# Shaping a minibinder against the ribonuclease VapC

A tryptophan was the most distinctive residue of this site on the bacterial ribonuclease VapC. Its indole offered a binder both a broad nonpolar face and a ring NH able to donate a hydrogen bond.

Target sequence: MPKTLLDTDILSEYLKGHDRNVIRRAADYARRHGVFTFTSVTVHEIAYGLELKDAPAQLQKALLWLNQNEEITPTAADYLQAATIKATARKQGSIVELPDCLIAAVAIRLGLPLATGNTEDFQAIQRTAVALHIENWRNP

Starting 67-residue minibinder: RDYFDDDDDDDIFLIMQAFQILLHRGPPDGSAVREFRDLLEENGVTNPETIRRAVALFRDVLEALRR

Predicted structure:
């Protein structure tokens, strides 16, 4: 199982324990690699959700745990590629949001497969003719 | 995207950290479940139902990974 970039949905599913396929794949990944890899977009989304709940104790624990893993900070070039992806998808009739476009841009730049449980938006990104490899961890 | 709900347990991040540490340490043996439980208790996870669910999940994952 190669080094893989996780989107926020997969990490959320792992933490909630709802999808057995996600849990099994995440656990196999953790056994082989020791840490998860995600972007600063994921850190932002988790922190935003806990700030919205006014849960500072949970936020502190979340940040400590996230810091034990590998965080990839998007570059200025990732933002520019994300803009191209987003605009191209829109011209093709698909609306994809900036967080997914950024995550895709990082995955492409690093040559990493992207693990997701929501393939629809990332398939729209693939159709913009970018070299994005998707793994759906909800599948057996 | 709302990745957490209001019922999320304060212990979930400690449970997942222990999970990662023990899974990566090496091939699991007969003491792995006991070590996982001990690590949770040592780090202040005190709710017995939370420990029971975490241990049950850890056992299921260990069994699946032996395939």
């Amino acid at each position: 199982m190669p080094k893989t970039l996780l989107d926020t949905d997969i990490l959320s599913e792992y933490l909630k324990g709802h999808d057995r396929n996600v849990i099994r794949r995440a656990a196999d990944y953790a056994r082989r690699h020791g840490v998860f890899t995600f972007t600063s977009v994921t850190v932002h989304e988790i922190a935003y959700g806990l700030e919205l709940k006014d849960a500072p104790a949970q936020l502190q624990k979340a940040l400590l745990w996230l810091n034990q893993n590998e965080e990839i900070t998007p570059t200025a070039a990732d933002y520019l590629q994300a803009a191209t992806i987003k605009a191209t998808a829109r011209k093709q009739g698909s609306i994809v949001e900036l967080p997914d476009c950024l995550i895709a841009a990082v995955a492409i730049r690093l040559g990493l497969p992207l693990a997701t449980g929501n393939t629809e938006d990332f398939q729209a990104i693939q159709r913009t003719a970018v070299a994005l490899h998707i793994e759906n961890w909800r599948n057996p | 995207r709302d990745y957490f709900d209001d019922d999320d347990d304060d212990d979930i991040f400690l449970i997942m950290q222990a999970f990662q540490i023990l899974l990566h340490r090496g091939p699991p043996d007969g003491s792995a479940v006991r070590e996982f439980r001990d690590l949770l208790e040592e780090n202040g996870v005190t709710n017995p139902e939370t420990i029971r669910r975490a241990v049950a999940l850890f056992r299921d994952v260990l069994e699946a990974l032996r395939r």

All structures and changes in binding described here came from computational prediction, not from experiment.

At the start, the binder's first helix met that tryptophan, target Trp65, through Phe13 and Gln20. The binder's N-terminal loop reached target Ser12, Glu45 and Ile46, while its third helix lay along the target helix bearing Arg24, Ala27 and Asp28. Each round applied one or more replacements to the best design so far, called the parent.

## 1. R1K + L23R + V61Q + L65M

R1K + L23R + V61Q + L65M was computed to be strongly unfavorable. In the parent, Arg1 formed a salt bridge with target Asp9, while binder Leu23, Val61 and Leu65 covered target Ala27, Asp28 and Arg31. The variant could not be placed reliably on the target. Polar groups may have suited the nonpolar patch at target Ala27 poorly, but no single replacement could be blamed.

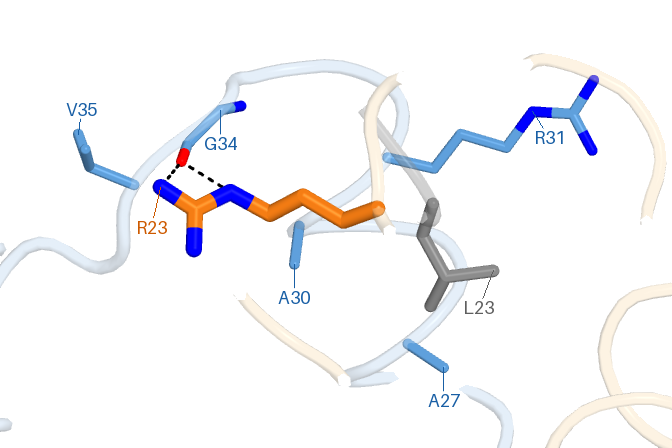
L23R near target Ala27 and Arg31, with the old side chain in gray, the new one in orange and target residues in blue. Dashes in these pictures mark polar contacts in a single prediction; only those that persist from model to model count as bonds in the text.

## 2. Y3H

Y3H, in the N-terminal loop, came out behind in the prediction. Binder Tyr3 had rested against target Thr8, Ser12 and Glu45, with a backbone hydrogen bond to Ser12. Histidine only grazed target Lys16 and Glu45, suggesting that the smaller, more polar ring seated the loop less well.

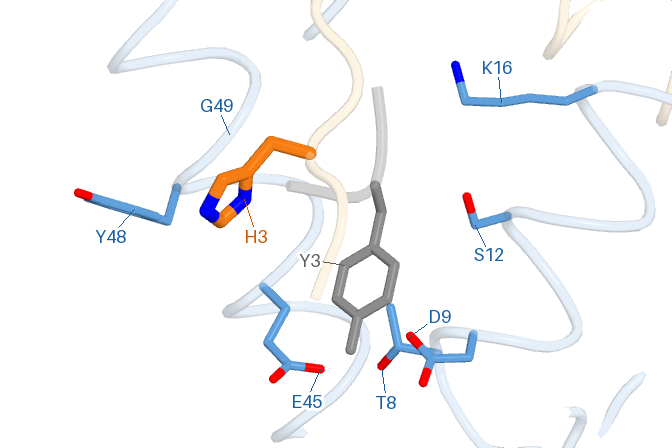
Y3H beside target Thr8, Ser12, Lys16 and Glu45.

## 3. F13L

In the first helix, F13L was computed to be unfavorable. Leucine reached the same target residues as phenylalanine (Leu15, Lys61, Ala62 and Trp65), although binder His24 lost contact with target His33. The aromatic ring probably filled this largely nonpolar pocket more completely.

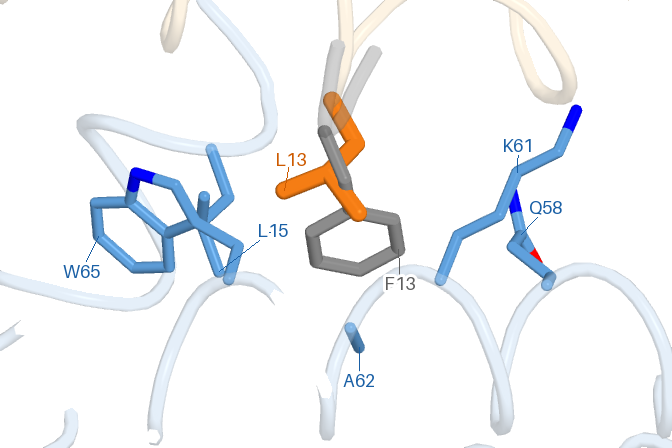
F13L among target Leu15, Lys61, Ala62 and Trp65.

## 4. A64S

A64S, in the third helix, came out level in the prediction and was not kept. Both small side chains lay against target Arg24, and the added hydroxyl found no hydrogen-bonding partner on the target.

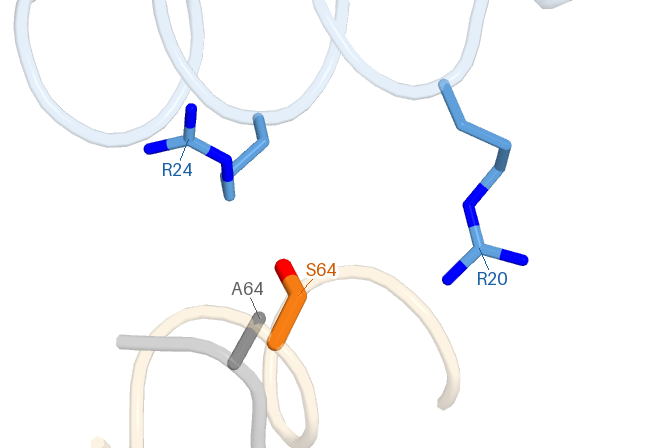
A64S with target Arg20 and Arg24.

## 5. D2V

The loop replacement D2V was computed to be favorable and gave the new parent. Aspartate had brushed target Lys16, whereas valine lightly met target Tyr48, Gly49 and Leu52. Binder Phe4 gained contact with target Lys16, and binder Phe13 with target Gln58, while a backbone hydrogen bond to target Lys61 and contact with target His33 disappeared. Since valine touched so little, the benefit may have come from repositioning this very acidic loop.

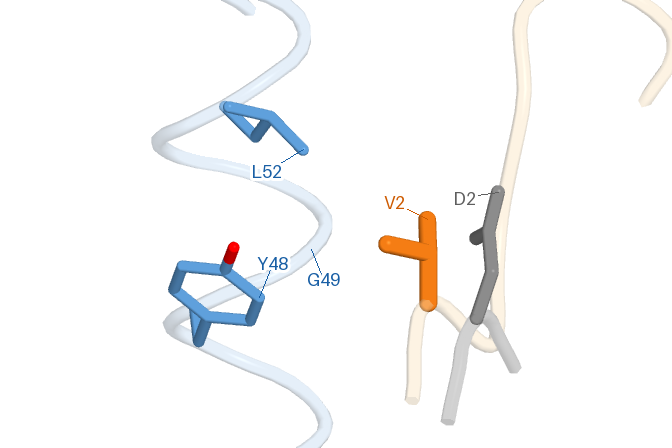
D2V near target Tyr48, Gly49 and Leu52.

## 6. M16R

M16R, in the first helix, came out ahead in the prediction and was carried forward. Methionine had lain against target Tyr14 and Leu15. Arginine preserved that packing, hydrogen-bonded to the backbone of both residues and added a bond from its own backbone to Tyr14. Its long stem and guanidinium tip plausibly suited the end of a target helix, where backbone carbonyls are often free to accept hydrogen bonds.

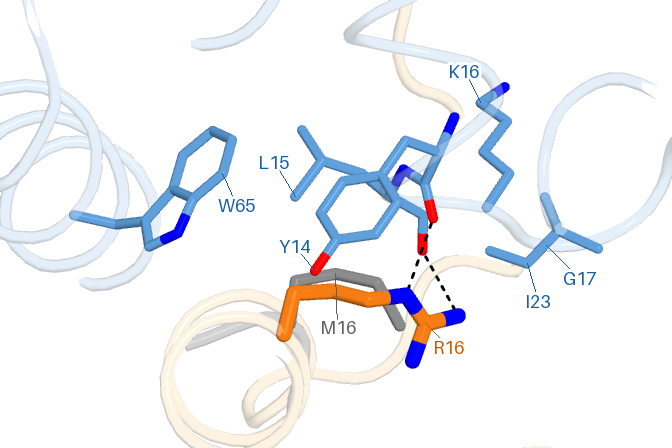
M16R beside target Tyr14, Leu15 and Trp65.

## 7. Y3M

Y3M was computed to be neutral, so the parent retained tyrosine. Methionine gave up the ring's packing and the backbone hydrogen bond to target Ser12, but kept one to target Lys16. In this parent the ring appeared dispensable, perhaps because the main chain held the loop in place.

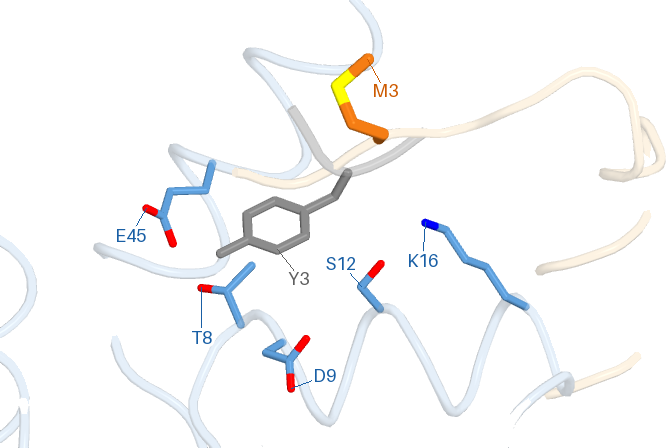
Y3M with target Thr8, Ser12, Lys16 and Glu45.

## 8. L23F

L23F, late in the first helix, came out far behind in the prediction. Phenylalanine touched target Ala27 and Arg31 as leucine had, but its neighbors shifted. Binder Val61 lost target Ala27, and binder His24 traded contact with target His33 for a hydrogen bond to the backbone of target Ala30. The ring was probably too bulky for a spot shared by two binder helices.

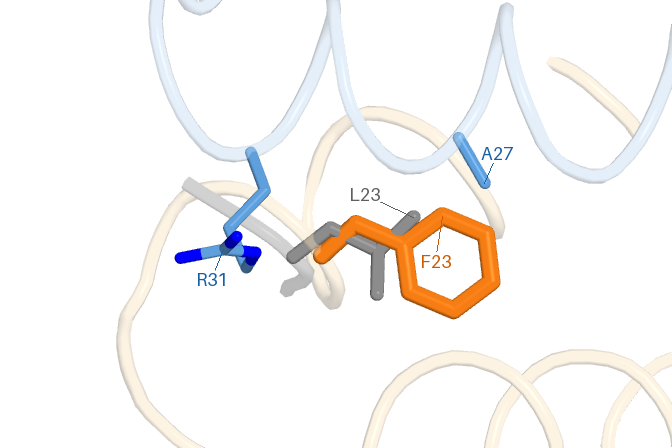
L23F against target Ala27 and Arg31.

## 9. Q20M

Q20M, also in the first helix, was computed to be highly unfavorable. Binder Gln20 had leaned on target Phe36 and hydrogen-bonded to target Trp65 and Asn69. Methionine contacted target Val35, Phe36 and Trp65 but lacked the amide for those bonds. Extra nonpolar contact apparently could not make up for well-matched polar partners.

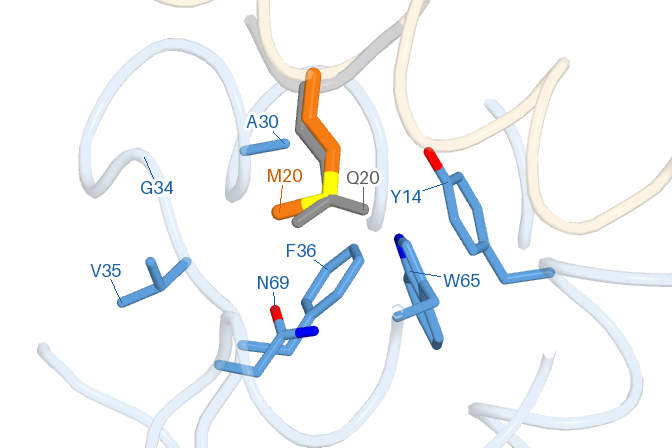
Q20M among target Val35, Phe36, Trp65 and Asn69.

## 10. R16A

With R16A the prediction was essentially unchanged, and arginine stayed. Alanine lost the side-chain hydrogen bonds to the target backbone, yet kept its own backbone bond to target Tyr14 and nestled against Tyr14 and Trp65. This weakened the idea that the guanidinium explained round 6. The backbone bond, shared by alanine and arginine but absent with methionine, may have mattered more.

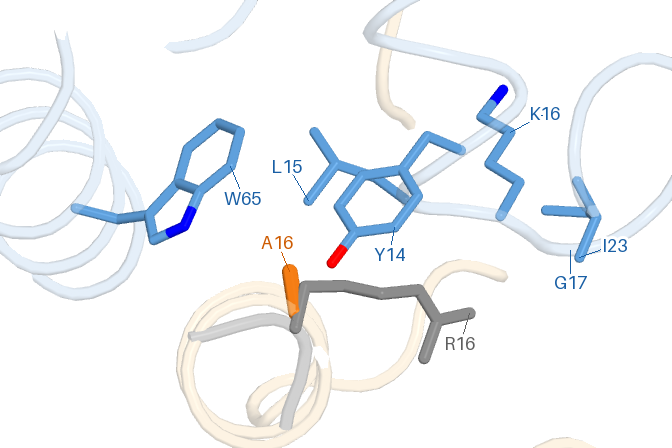
R16A near target Tyr14, Leu15 and Trp65.

## 11. R1K + R16K + F19L + L23N

R1K + R16K + F19L + L23N came out far behind in the prediction. The parent had used Arg1 for a salt bridge to target Asp100, Arg16 and (marginally) Phe19 to meet target Tyr14, and Leu23 to cover target Ala27 and Arg31. No dependable arrangement of the new complex emerged. As in round 1, binder Leu23 had become polar, but both rounds also included R1K and other replacements, leaving the cause open.

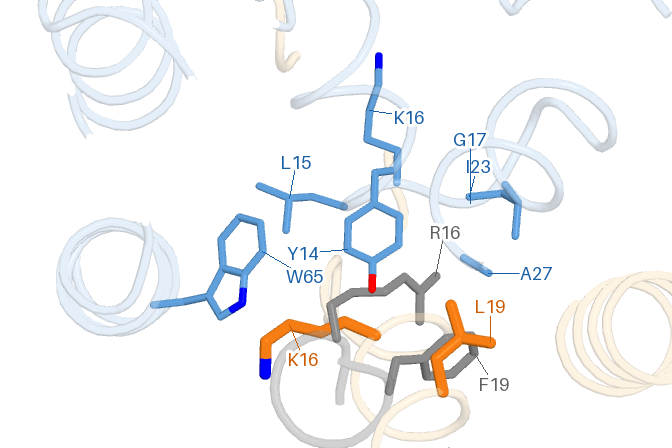
R16K and F19L with target Tyr14, Leu15, Ile23 and Ala27.

## 12. Q20A

Q20A was computed to be strongly unfavorable. Alanine made no lasting contact with the target, giving up Phe36, Trp65 and Asn69, and binder Arg16 lost its backbone bond to target Tyr14. Together with Q20M, this pointed to the glutamine amide as the important feature, since neither a long nor a short nonpolar side chain could stand in for it.

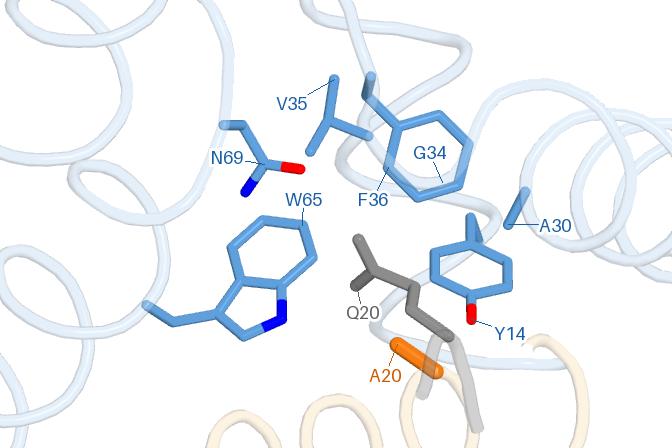
Q20A facing target Phe36, Trp65 and Asn69.

## 13. D10P

D10P, in the loop just before the first helix, came out ahead in the prediction and entered the parent. Aspartate had only skimmed target Lys61. Proline formed a backbone hydrogen bond to it, and binder Asp9 gained one to target Gln58. Proline restricts backbone rotation, so it may have held the loop's carbonyls toward these donors.

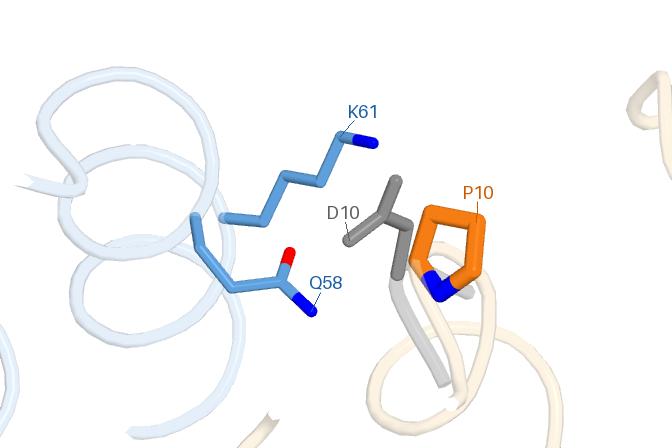
D10P beside target Gln58 and Lys61.

## 14. L23F

On the parent containing Pro10, L23F was computed to be unfavorable. The ring kept leucine's contacts with target Ala27 and Arg31, while binder His24 again moved from target His33 to the backbone of Ala30. The distant loop change had apparently not made room for it.

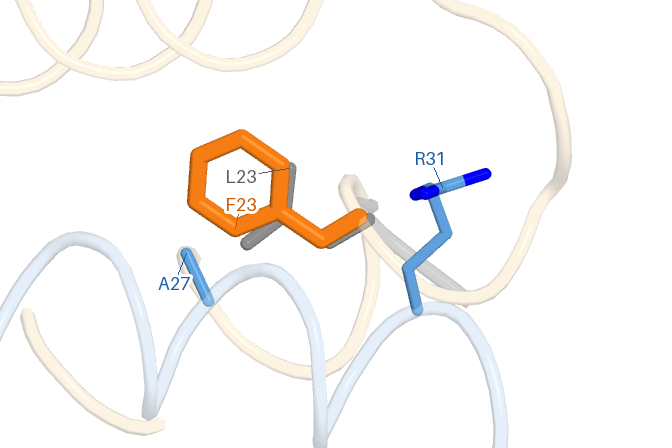
L23F with target Ala27 and Arg31.

## 15. Q17G

The first-helix replacement Q17G came out behind in the prediction. Binder Gln17 had hydrogen-bonded to target Trp65 and lain against Trp65 and Gln68, whereas glycine scarcely reached the tryptophan. Loop backbone bonds to target Ser12 and Gln58 also vanished. Both the missing side chain and glycine's poor helix propensity could have contributed.

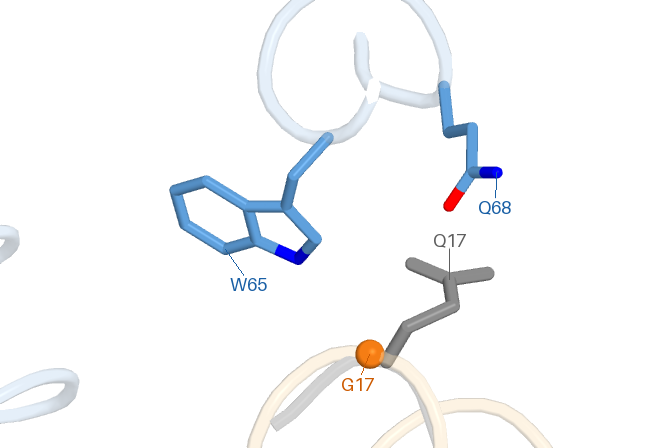
Q17G near target Trp65 and Gln68.

## 16. R16Q

R16Q was computed to be very unfavorable. Glutamine touched target Tyr14, Leu15 and Trp65 and hydrogen-bonded to Tyr14, but arginine's backbone-mediated bonds were gone, and binder Gln17 no longer rested on target Trp65. Because alanine had been tolerated, lost charge was an unlikely explanation. Glutamine may instead have imposed a poorer local geometry.

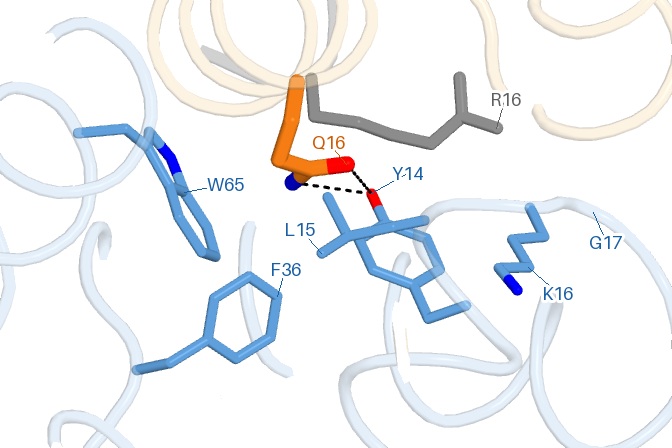
R16Q among target Tyr14, Leu15 and Trp65.

## 17. R1G + I12M + P28D + A64D

R1G + I12M + P28D + A64D came out ahead in the prediction, and all four replacements were kept. In the first helix, Met12 extended isoleucine's contact with target Leu15 to Lys16. Binder Asp64 stayed against target Arg24 and added a salt bridge to target Arg20, a natural pairing for a carboxylate. Binder position 1 remained marginal, and loop position 28 had no persistent target contact before or after.

The N-terminal loop also rearranged. Binder Asp8 paired with target Lys16, and binder Val2 and Phe4 gained packing as Tyr3 lost it. The new salt bridges were plausible contributors, but no replacement was tested alone.

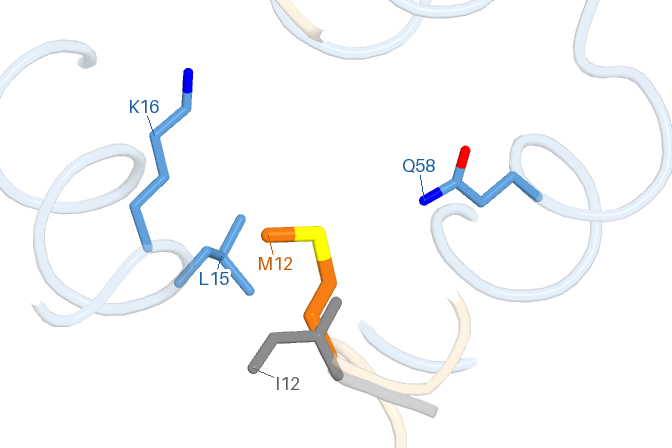
I12M with target Leu15, Lys16 and Gln58.

## 18. D60N

D60N, in the third helix, was computed to make little difference and was not adopted. Neither aspartate nor asparagine engaged the target consistently, so removing the charge probably had little to disturb.

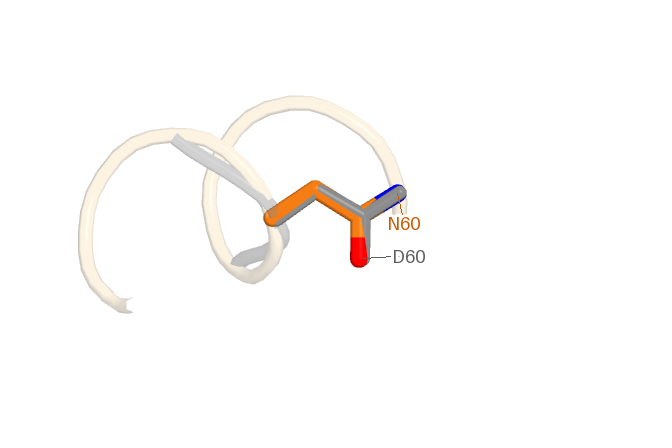
D60N, with no target residue near enough to be drawn.

## 19. L23F

Applied to the parent from round 17, L23F came out behind in the prediction. Phenylalanine retained target Ala27 but lost Arg31. Binder His24 shifted as before, while binder Val61 and Leu65 lost contact with target Ala27 and Arg31, respectively. The recurring disturbance of neighbors supported crowding as the cause.

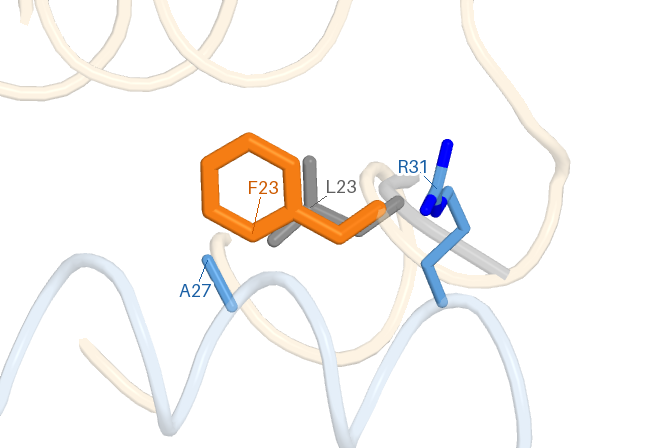
L23F beside target Ala27 and Arg31.

## The resulting design

The best design was the parent established in round 17. It carried R1G + D2V + D10P + I12M + M16R + P28D + A64D and came out far ahead of the start in the prediction, with a confidently modelled interface.

Final sequence: GVYFDDDDDPDMFLIRQAFQILLHRGPDDGSAVREFRDLLEENGVTNPETIRRAVALFRDVLEDLRR

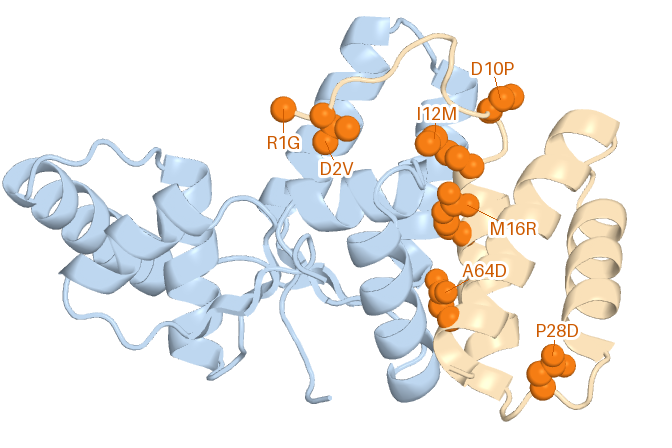
The whole final complex, with the target in pale blue, the binder in pale orange and side chains that differ from the start as orange spheres.

## What the predictions favored against VapC

The binder's first helix carried the core of the interface. The predictions favored an aromatic ring at position 13 between target Leu15 and Trp65, a glutamine amide at 20 for target Trp65 and Asn69, and leucine at 23 against target Ala27 and Arg31. Glutamine was preferred to glycine at 17. Position 16 accepted arginine or alanine, both of which kept a backbone hydrogen bond to target Tyr14.

Around that core, the predictions favored valine at binder position 2 and proline at 10, in a loop that set Phe4 against target Ile46 and Leu50. Methionine at 12 and an aspartate at 64 facing target Arg20 and Arg24 were supported only as part of a group.

The choices predicted to be worth avoiding in the binder were histidine at 3, leucine at 13, glutamine or methionine at 16, glycine at 17, nonpolar side chains at 20 and a bulky ring at 23. Polar residues at 23 were also suspect, although they were tried only alongside other replacements.